Researcher: The target is a DUF4440 domain-containing protein from Bacillales: MENESAALKKHLCQLEQMLLKPEIRSSPKEPEKLLADDFFEFGSSGVDEGGLNIRKMTLYDFKIHPLSENAVLPTFRVKDETRRQDTLRSSIWKFCDGRWQMFFHQGTLIKS

The starting binder is a nanobody: EVQLVESGGGLVQAGGSLRLSCVASGITFLDFEMAWYRQPPGNERDWVATIWSDITYYADSVKGRFTVSRDNAKNTLYLQMNSLEPEDTATYYCWDGLEAIWGQGTLVTVSS

Predicted starting complex, target first:
């Protein structure tokens, strides 16, 4: 039980980190491999931050919050060193049809 | 180029056992999500089992009878199928979650 939770945390952290990689973010097909068919999100800024997909972003303070056996809410921070912005992030991942899929994502700018 | 090649299918009597293998060639992705799916004759593909890290998930219809495992040194995913039933008759496919690719399939026929 505890080993499974730690392994799930590591796995979902890896999936979230893949979505931050420039080569993934710049490809129209790579993010779709990790998304649910009915995926939706609310953007923190509502824009694609000037159209560049090459950004230096670091994920930290990653935590998971199990909602059920097959649904998990990760929460984490993203430091965008290119734009000098920090955001709080949350996602809902579900295990469906044999794989973990991101169902929902939301980012919120961090203000002092 | 990444390829998945399944083997080990065949004809077996009800109550029997088979072990399927899926050899990954090219770049290994065995530390990511990998899964077995099956397509019964005339039906849609069904999920069977998923493994990531050392964590396994099973469809209800195969729990307690099938075991998914992997050998990273051989780049091979396994499915041990015990207590086979005629309803397990299908073409079994290996799936890799990192590249979202499928193998060619191996036929399992369970006779009554």

Where does it sit?

Modeller: Across the target's helical residues E4, A7, L8, H11, L15, M18 and K33, and a strand-and-loop patch comprising F95 and D97 to W100. All three CDRs take part, along with framework residues Y37 and W47. Numbering is sequential along each chain, with no antibody scheme. Every structure and outcome here comes from computation, not measurement.

Researcher: Each candidate is built on the incumbent, the best design so far. What do the binder substitutions W52→G and A100→Y do to the interaction?

Modeller: They loosen it greatly in the prediction, leaving no reliable pose. In CDR2, W52 lies against the target's A7, L8, H11 and W100, while CDR3's A100 meets target K33. Removing the large ring could leave a cavity, but tyrosine may also contribute.

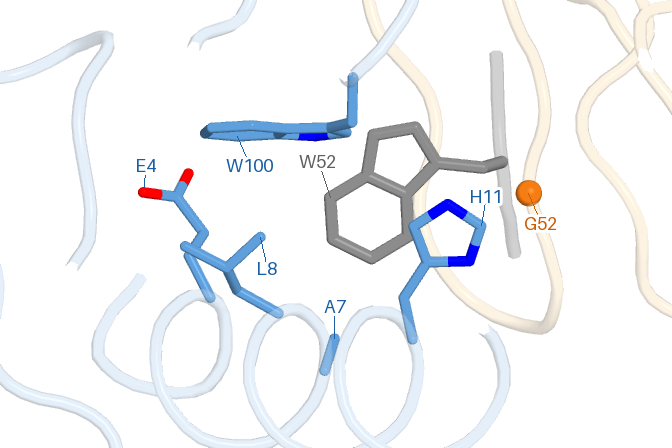
W52→G beside target A7, L8, H11 and W100, with the old side chain gray, the new orange and target residues blue. Only one of the repeated predictions is pictured each time, with dashes for its possible hydrogen bonds; the text counts only contacts that most of the models share.

Researcher: True or false: E33→G with Y57→M binds less tightly than the incumbent.

Modeller: True, far less tightly by prediction, and the pose is uncertain. CDR1's E33 hydrogen-bonds to target H11 and the W100 backbone, which a glycine has no side chain to do. The pair also removes the CDR2 ring resting on target F95 and W100.

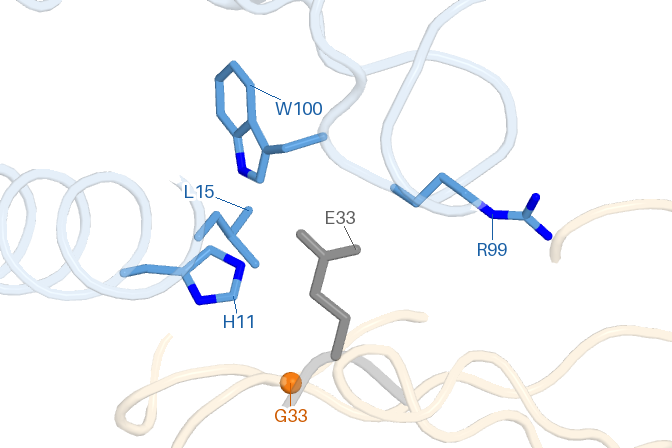
E33→G near target H11, L15, R99 and W100.

Researcher: What verdict would you give F32→L with Y57→F?

Modeller: Strongly unfavourable; predicted binding falls, with no dependable placement. CDR1's F32 covers target L15 and M18, and Y57 loses only its hydroxyl. The old contacts don't explain why such conservative substitutions cost so much.

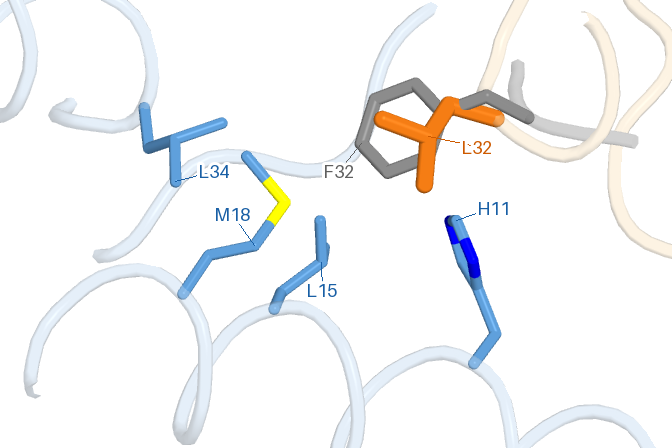
F32→L near target H11, L15, M18 and L34.

Researcher: How do T50→R and Y57→L alter recognition?

Modeller: Predicted recognition worsens sharply, and no convincing complex forms. CDR2's T50 fits against target F95 and G98, hydrogen-bonding to the G98 backbone. Arginine may be too long there, though Y57's ring goes at the same time.

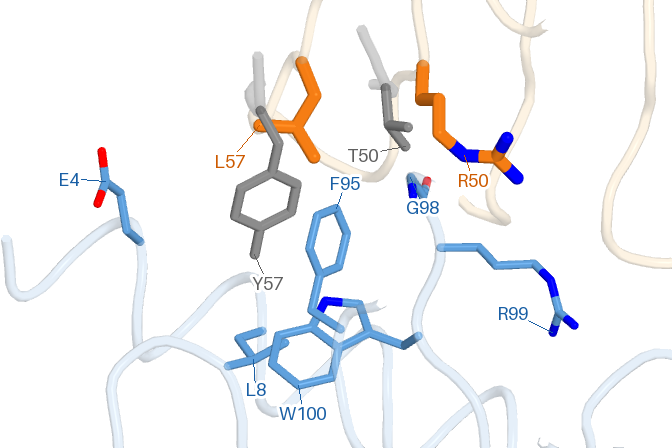
T50→R and Y57→L around target F95, G98, R99 and W100.

Researcher: What do I55→A and Y57→F do to the interaction?

Modeller: They are predicted to loosen it. CDR2's I55 rests on target E4 and A7, whereas alanine only grazes A7. F57 keeps target F95 but loses W100. Thinner packing at both positions is a plausible cause.

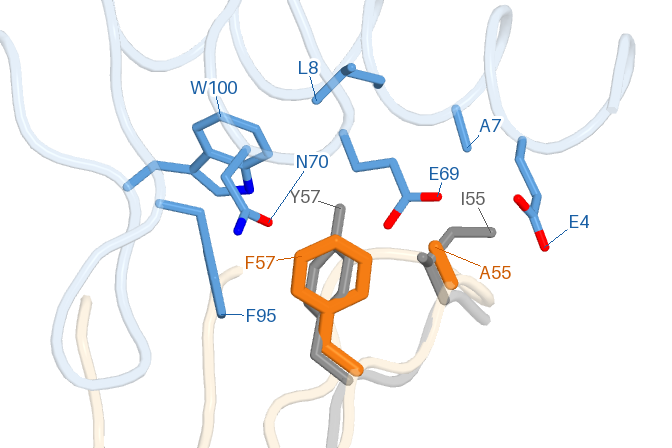
I55→A and Y57→F near target E4, A7, F95 and W100.

Researcher: True or false: E99→H binds less tightly than the incumbent.

Modeller: False; predicted binding is roughly equal. CDR3's E99 forms a salt bridge with target K33, which histidine hardly reaches, so that charge pair seems to contribute little. The starting design remains the incumbent.

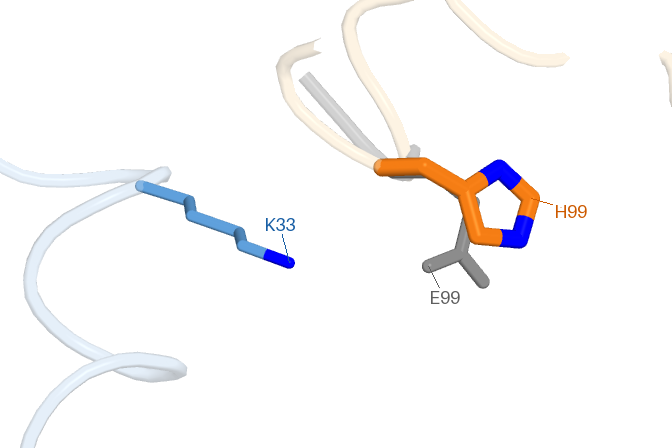
E99→H beside target K33.

Researcher: Your verdict on F32→I with E33→D?

Modeller: Unfavourable; computed binding goes down. I32 loses the packing on target L15 and M18. The shorter D33 keeps its hydrogen bond to target H11 but loses R99 and W100. Binder Y37 and T50 also shed packing, suggesting that the disturbance spreads beyond CDR1.

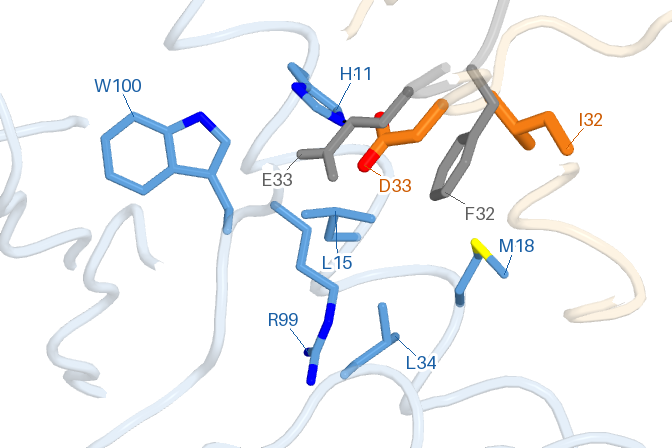
F32→I and E33→D near target H11, L15, M18, R99 and W100.

Researcher: How does W52→Y alter recognition?

Modeller: Predicted recognition improves, and this candidate becomes the incumbent. Tyrosine retains target A7, L8 and H11 but gives up W100, and binder Y37 stops packing against target D97. A smaller ring may sit more comfortably against the helix, but the contacts alone don't explain the gain.

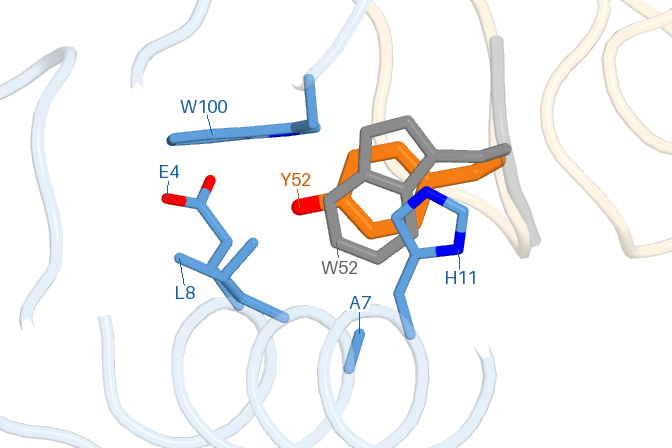
W52→Y beside target A7, L8, H11 and W100.

Researcher: What does A100→Q do to the interaction?

Modeller: Nothing notable; it holds in the prediction. Glutamine leans on target K33 as alanine does, and its amide finds no hydrogen-bond partner on the target. The incumbent keeps alanine.

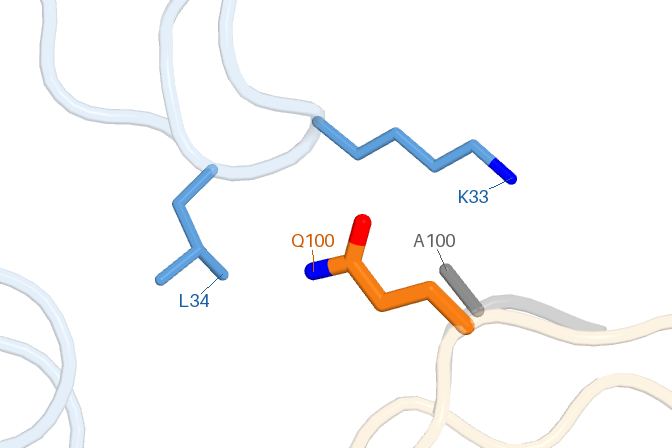
A100→Q beside target K33 and L34.

Researcher: True or false: S53→H binds less tightly than the incumbent.

Modeller: False; modelled binding is about level. CDR2's S53 only brushes target A7, while histidine reaches target K10. That extra contact apparently adds little, and serine stays.

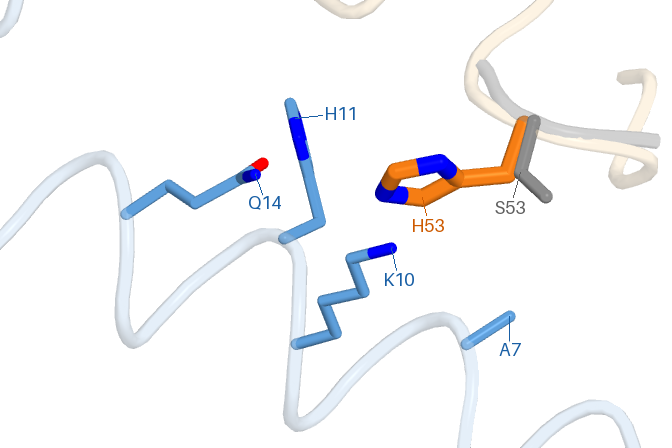
S53→H near target A7, K10, H11 and Q14.

Researcher: What is the verdict on I55→L with Y57→K?

Modeller: Favourable; predicted binding goes up, and both substitutions enter the incumbent. L55 adds target L8 to E4 and A7. Where Y57 packs only against target F95, K57 lies along F95 and W100 and hydrogen-bonds to N70 and the E69 backbone. Lysine suits such a spot, with a hydrocarbon stem for the rings and an amine for the loop beyond. Binder Y52 also trades target L8 for W100, and binder E33 leaves target R99. Neither substitution can take the credit alone.

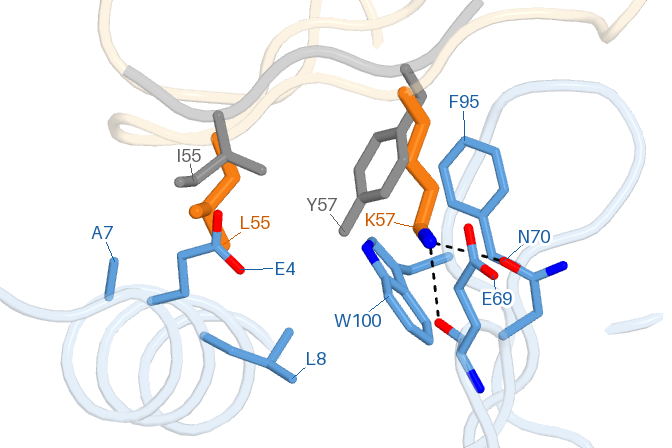
I55→L and Y57→K near target E4, A7, L8, E69, N70, F95 and W100.

Researcher: How do T50→I and D54→K alter recognition?

Modeller: It becomes far worse in the prediction, with no trustworthy pose. Isoleucine lacks threonine's hydroxyl for bonding to the target's G98 backbone. CDR2's D54 has no stable target contact to lose, but reversing its charge could still matter.

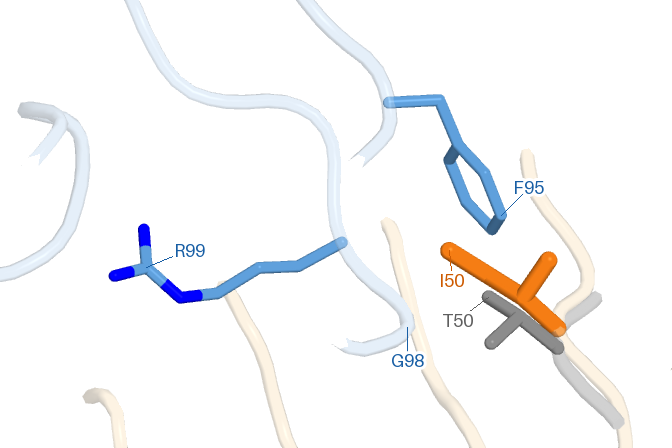
T50→I near target F95, G98 and R99.

Researcher: What do E33→H and T50→W do to the interaction?

Modeller: They loosen predicted binding drastically, and the binder's placement is unresolved. The original side chains hydrogen-bond to target H11 and the backbones of W100 and G98. Rigid rings may disrupt those bonds and crowd the surface.

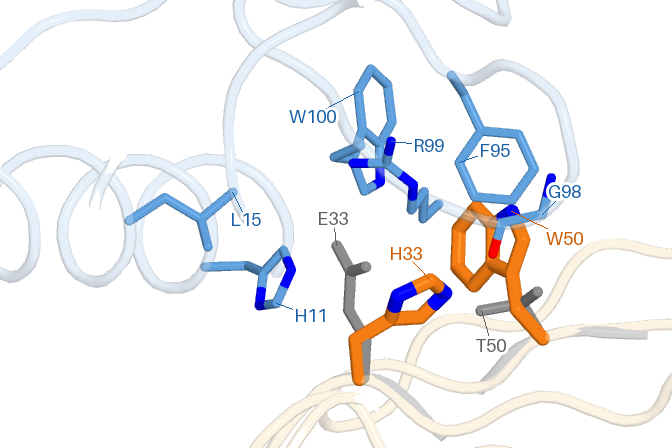
E33→H and T50→W, laid onto the earlier design's pose, near target H11, F95, G98 and W100.

Researcher: True or false: F29→S with E99→Y binds less tightly than the incumbent.

Modeller: False; expected binding is much the same. CDR1's F29 just skims target Q14, and serine makes no lasting contact. Binder position 99 exchanges a glancing touch on target K33 for one on S27. Both positions look peripheral, and neither substitution is kept.

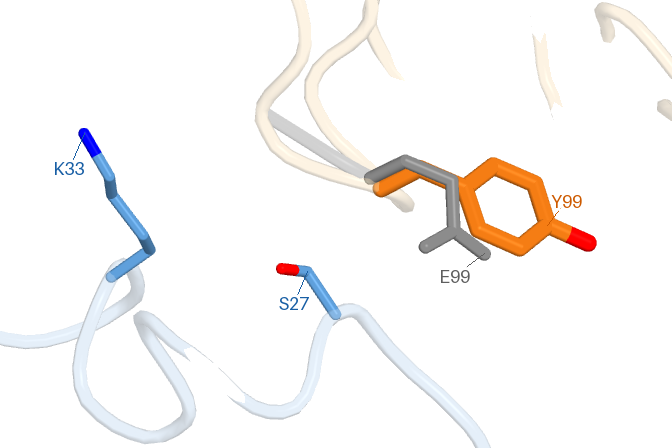
E99→Y near target S27 and K33.

Researcher: What verdict do A35→L and T50→V get?

Modeller: Very unfavourable; predicted binding drops steeply. In CDR1, A35 scarcely meets target G98, while leucine presses on G98 and R99. V50 keeps target F95 but loses G98 and its hydrogen bond, and binder K57 loses its bond to target E69. Binder Y52 gains one to target W100, yet the missing hydroxyl or leucine's bulk seems to outweigh it.

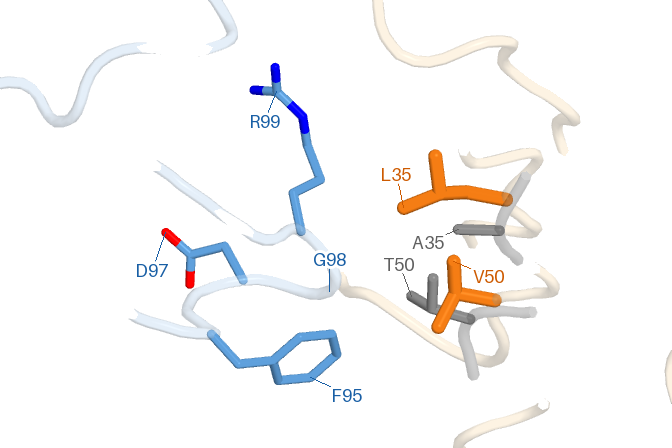
A35→L and T50→V near target F95, D97, G98 and R99.

Researcher: How do L55→R and L98→D alter recognition?

Modeller: Modelled recognition worsens. R55 gains a salt bridge with target E4 and a hydrogen bond to the N3 backbone, but leaves L8, and binder K57 again loses target E69. In CDR3, D98 only brushes target M18 and K33, as leucine does. The new polar bonds may not repay the lost contacts or the cost of a charge near methionine.

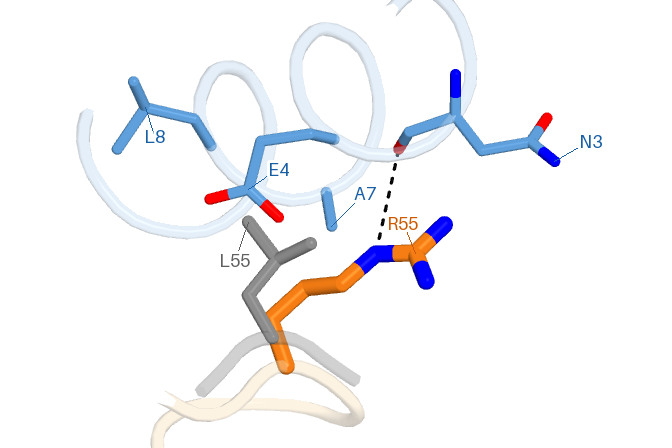
L55→R beside target N3, E4, A7 and L8.

Researcher: What do D54→S and A100→Q do to the interaction?

Modeller: They are predicted to tighten it, and both join the incumbent. S54 lightly touches target A7, where aspartate has no steady contact. Q100 keeps target K33, adds packing on E30 and hydrogen-bonds to the E30 backbone. Glutamine alone is neutral on the earlier incumbent, so its new bond may depend on serine or the intervening substitutions.

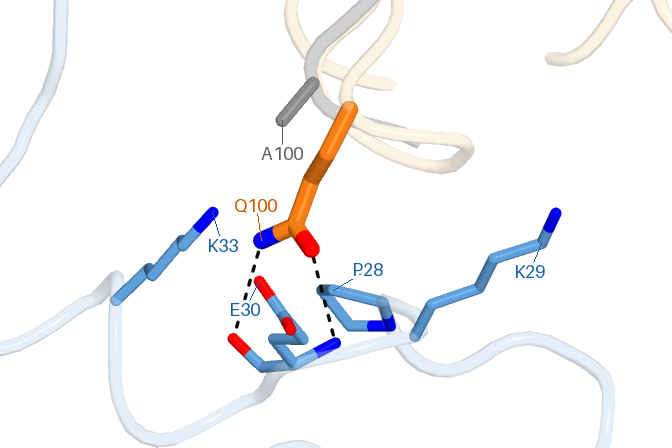
A100→Q near target P28, K29, E30 and K33.

Researcher: True or false: Y52→S with S54→T binds less tightly than the incumbent.

Modeller: True, and by a wide predicted margin. S52 keeps target H11 but loses W100, and binder L55 slips off target E4. T54 grazes target A7 just as serine does. The missing ring is the likelier cause, and a new bond from binder Q100 to the target's K33 backbone doesn't compensate.

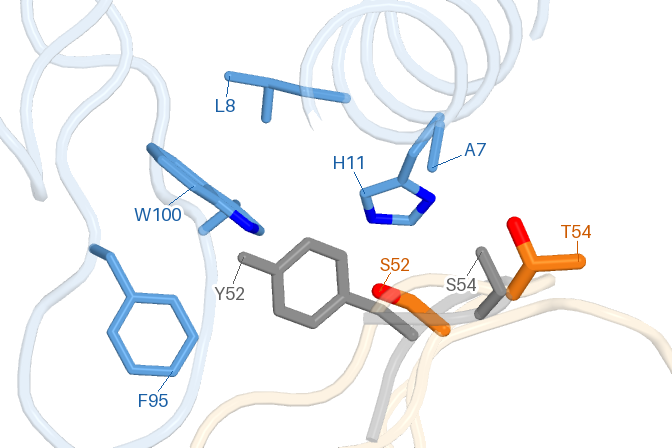
Y52→S and S54→T near target A7, L8, H11 and W100.

Researcher: And the verdict on T50→F?

Modeller: Unfavourable; computed binding goes down. Phenylalanine packs against target F95 and W100 but gives up the G98 hydrogen bond. Binder E33 and Y52 lose their packing on target W100, and binder L55 loses target A7. The ring seems to displace useful neighbours, despite new hydrogen bonds from binder S53 and S54 to target E2.

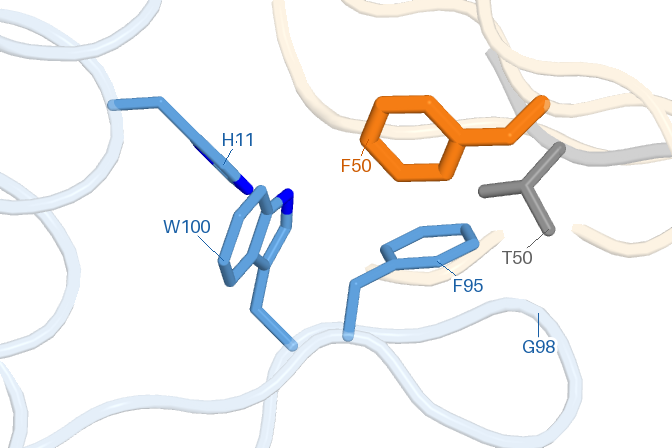
T50→F near target H11, F95, G98 and W100.

Researcher: Which design comes out best overall?

Modeller: The one carrying W52→Y, D54→S, I55→L, Y57→K and A100→Q. Its predicted binding is far better than the start's, with a confidently modelled interface: EVQLVESGGGLVQAGGSLRLSCVASGITFLDFEMAWYRQPPGNERDWVATIYSSLTKYADSVKGRFTVSRDNAKNTLYLQMNSLEPEDTATYYCWDGLEQIWGQGTLVTVSS

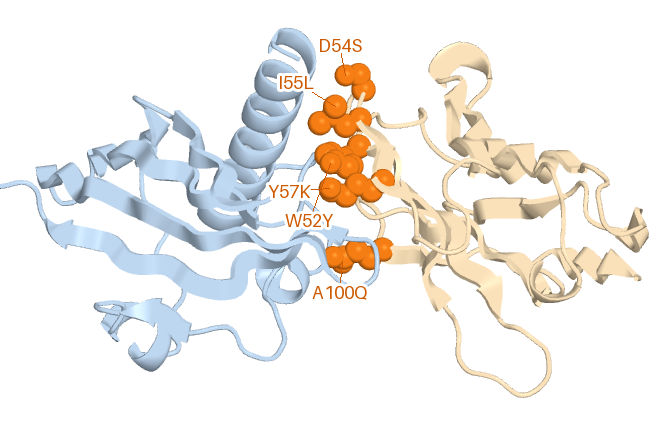
The final complex, with the target pale blue, the binder pale orange and side chains differing from the start as orange spheres.

Researcher: What does this target want from a binder?

Modeller: The predictions favour close packing around the target's H11, F95 and W100, held by well-placed hydrogen bonds. On the binder, they favour aromatic F32 over target L15 and M18, E33's long acidic side chain at target H11, and small, hydroxyl-bearing T50 at the target's G98 backbone. Tyrosine suits binder position 52, between target H11 and W100. Leucine at 55 covers the target helix, alongside lysine at 57, which spans target F95 and W100 to reach E69 and N70. Binder S54 and Q100 are favoured together, with glutamine bonding to the target's E30 backbone. Binder Y37, W47 and W95 also contact the target's D97 to R99 stretch, though their importance is untested.

The predictions argue against tiny residues at binder position 52 and against replacing F32, E33 or T50, although only T50 is changed in isolation. Binder positions 29, 53 and 99 appear tolerant. Extra contacts or salt bridges bring no predicted benefit in candidates that also disturb the central packing and hydrogen bonds.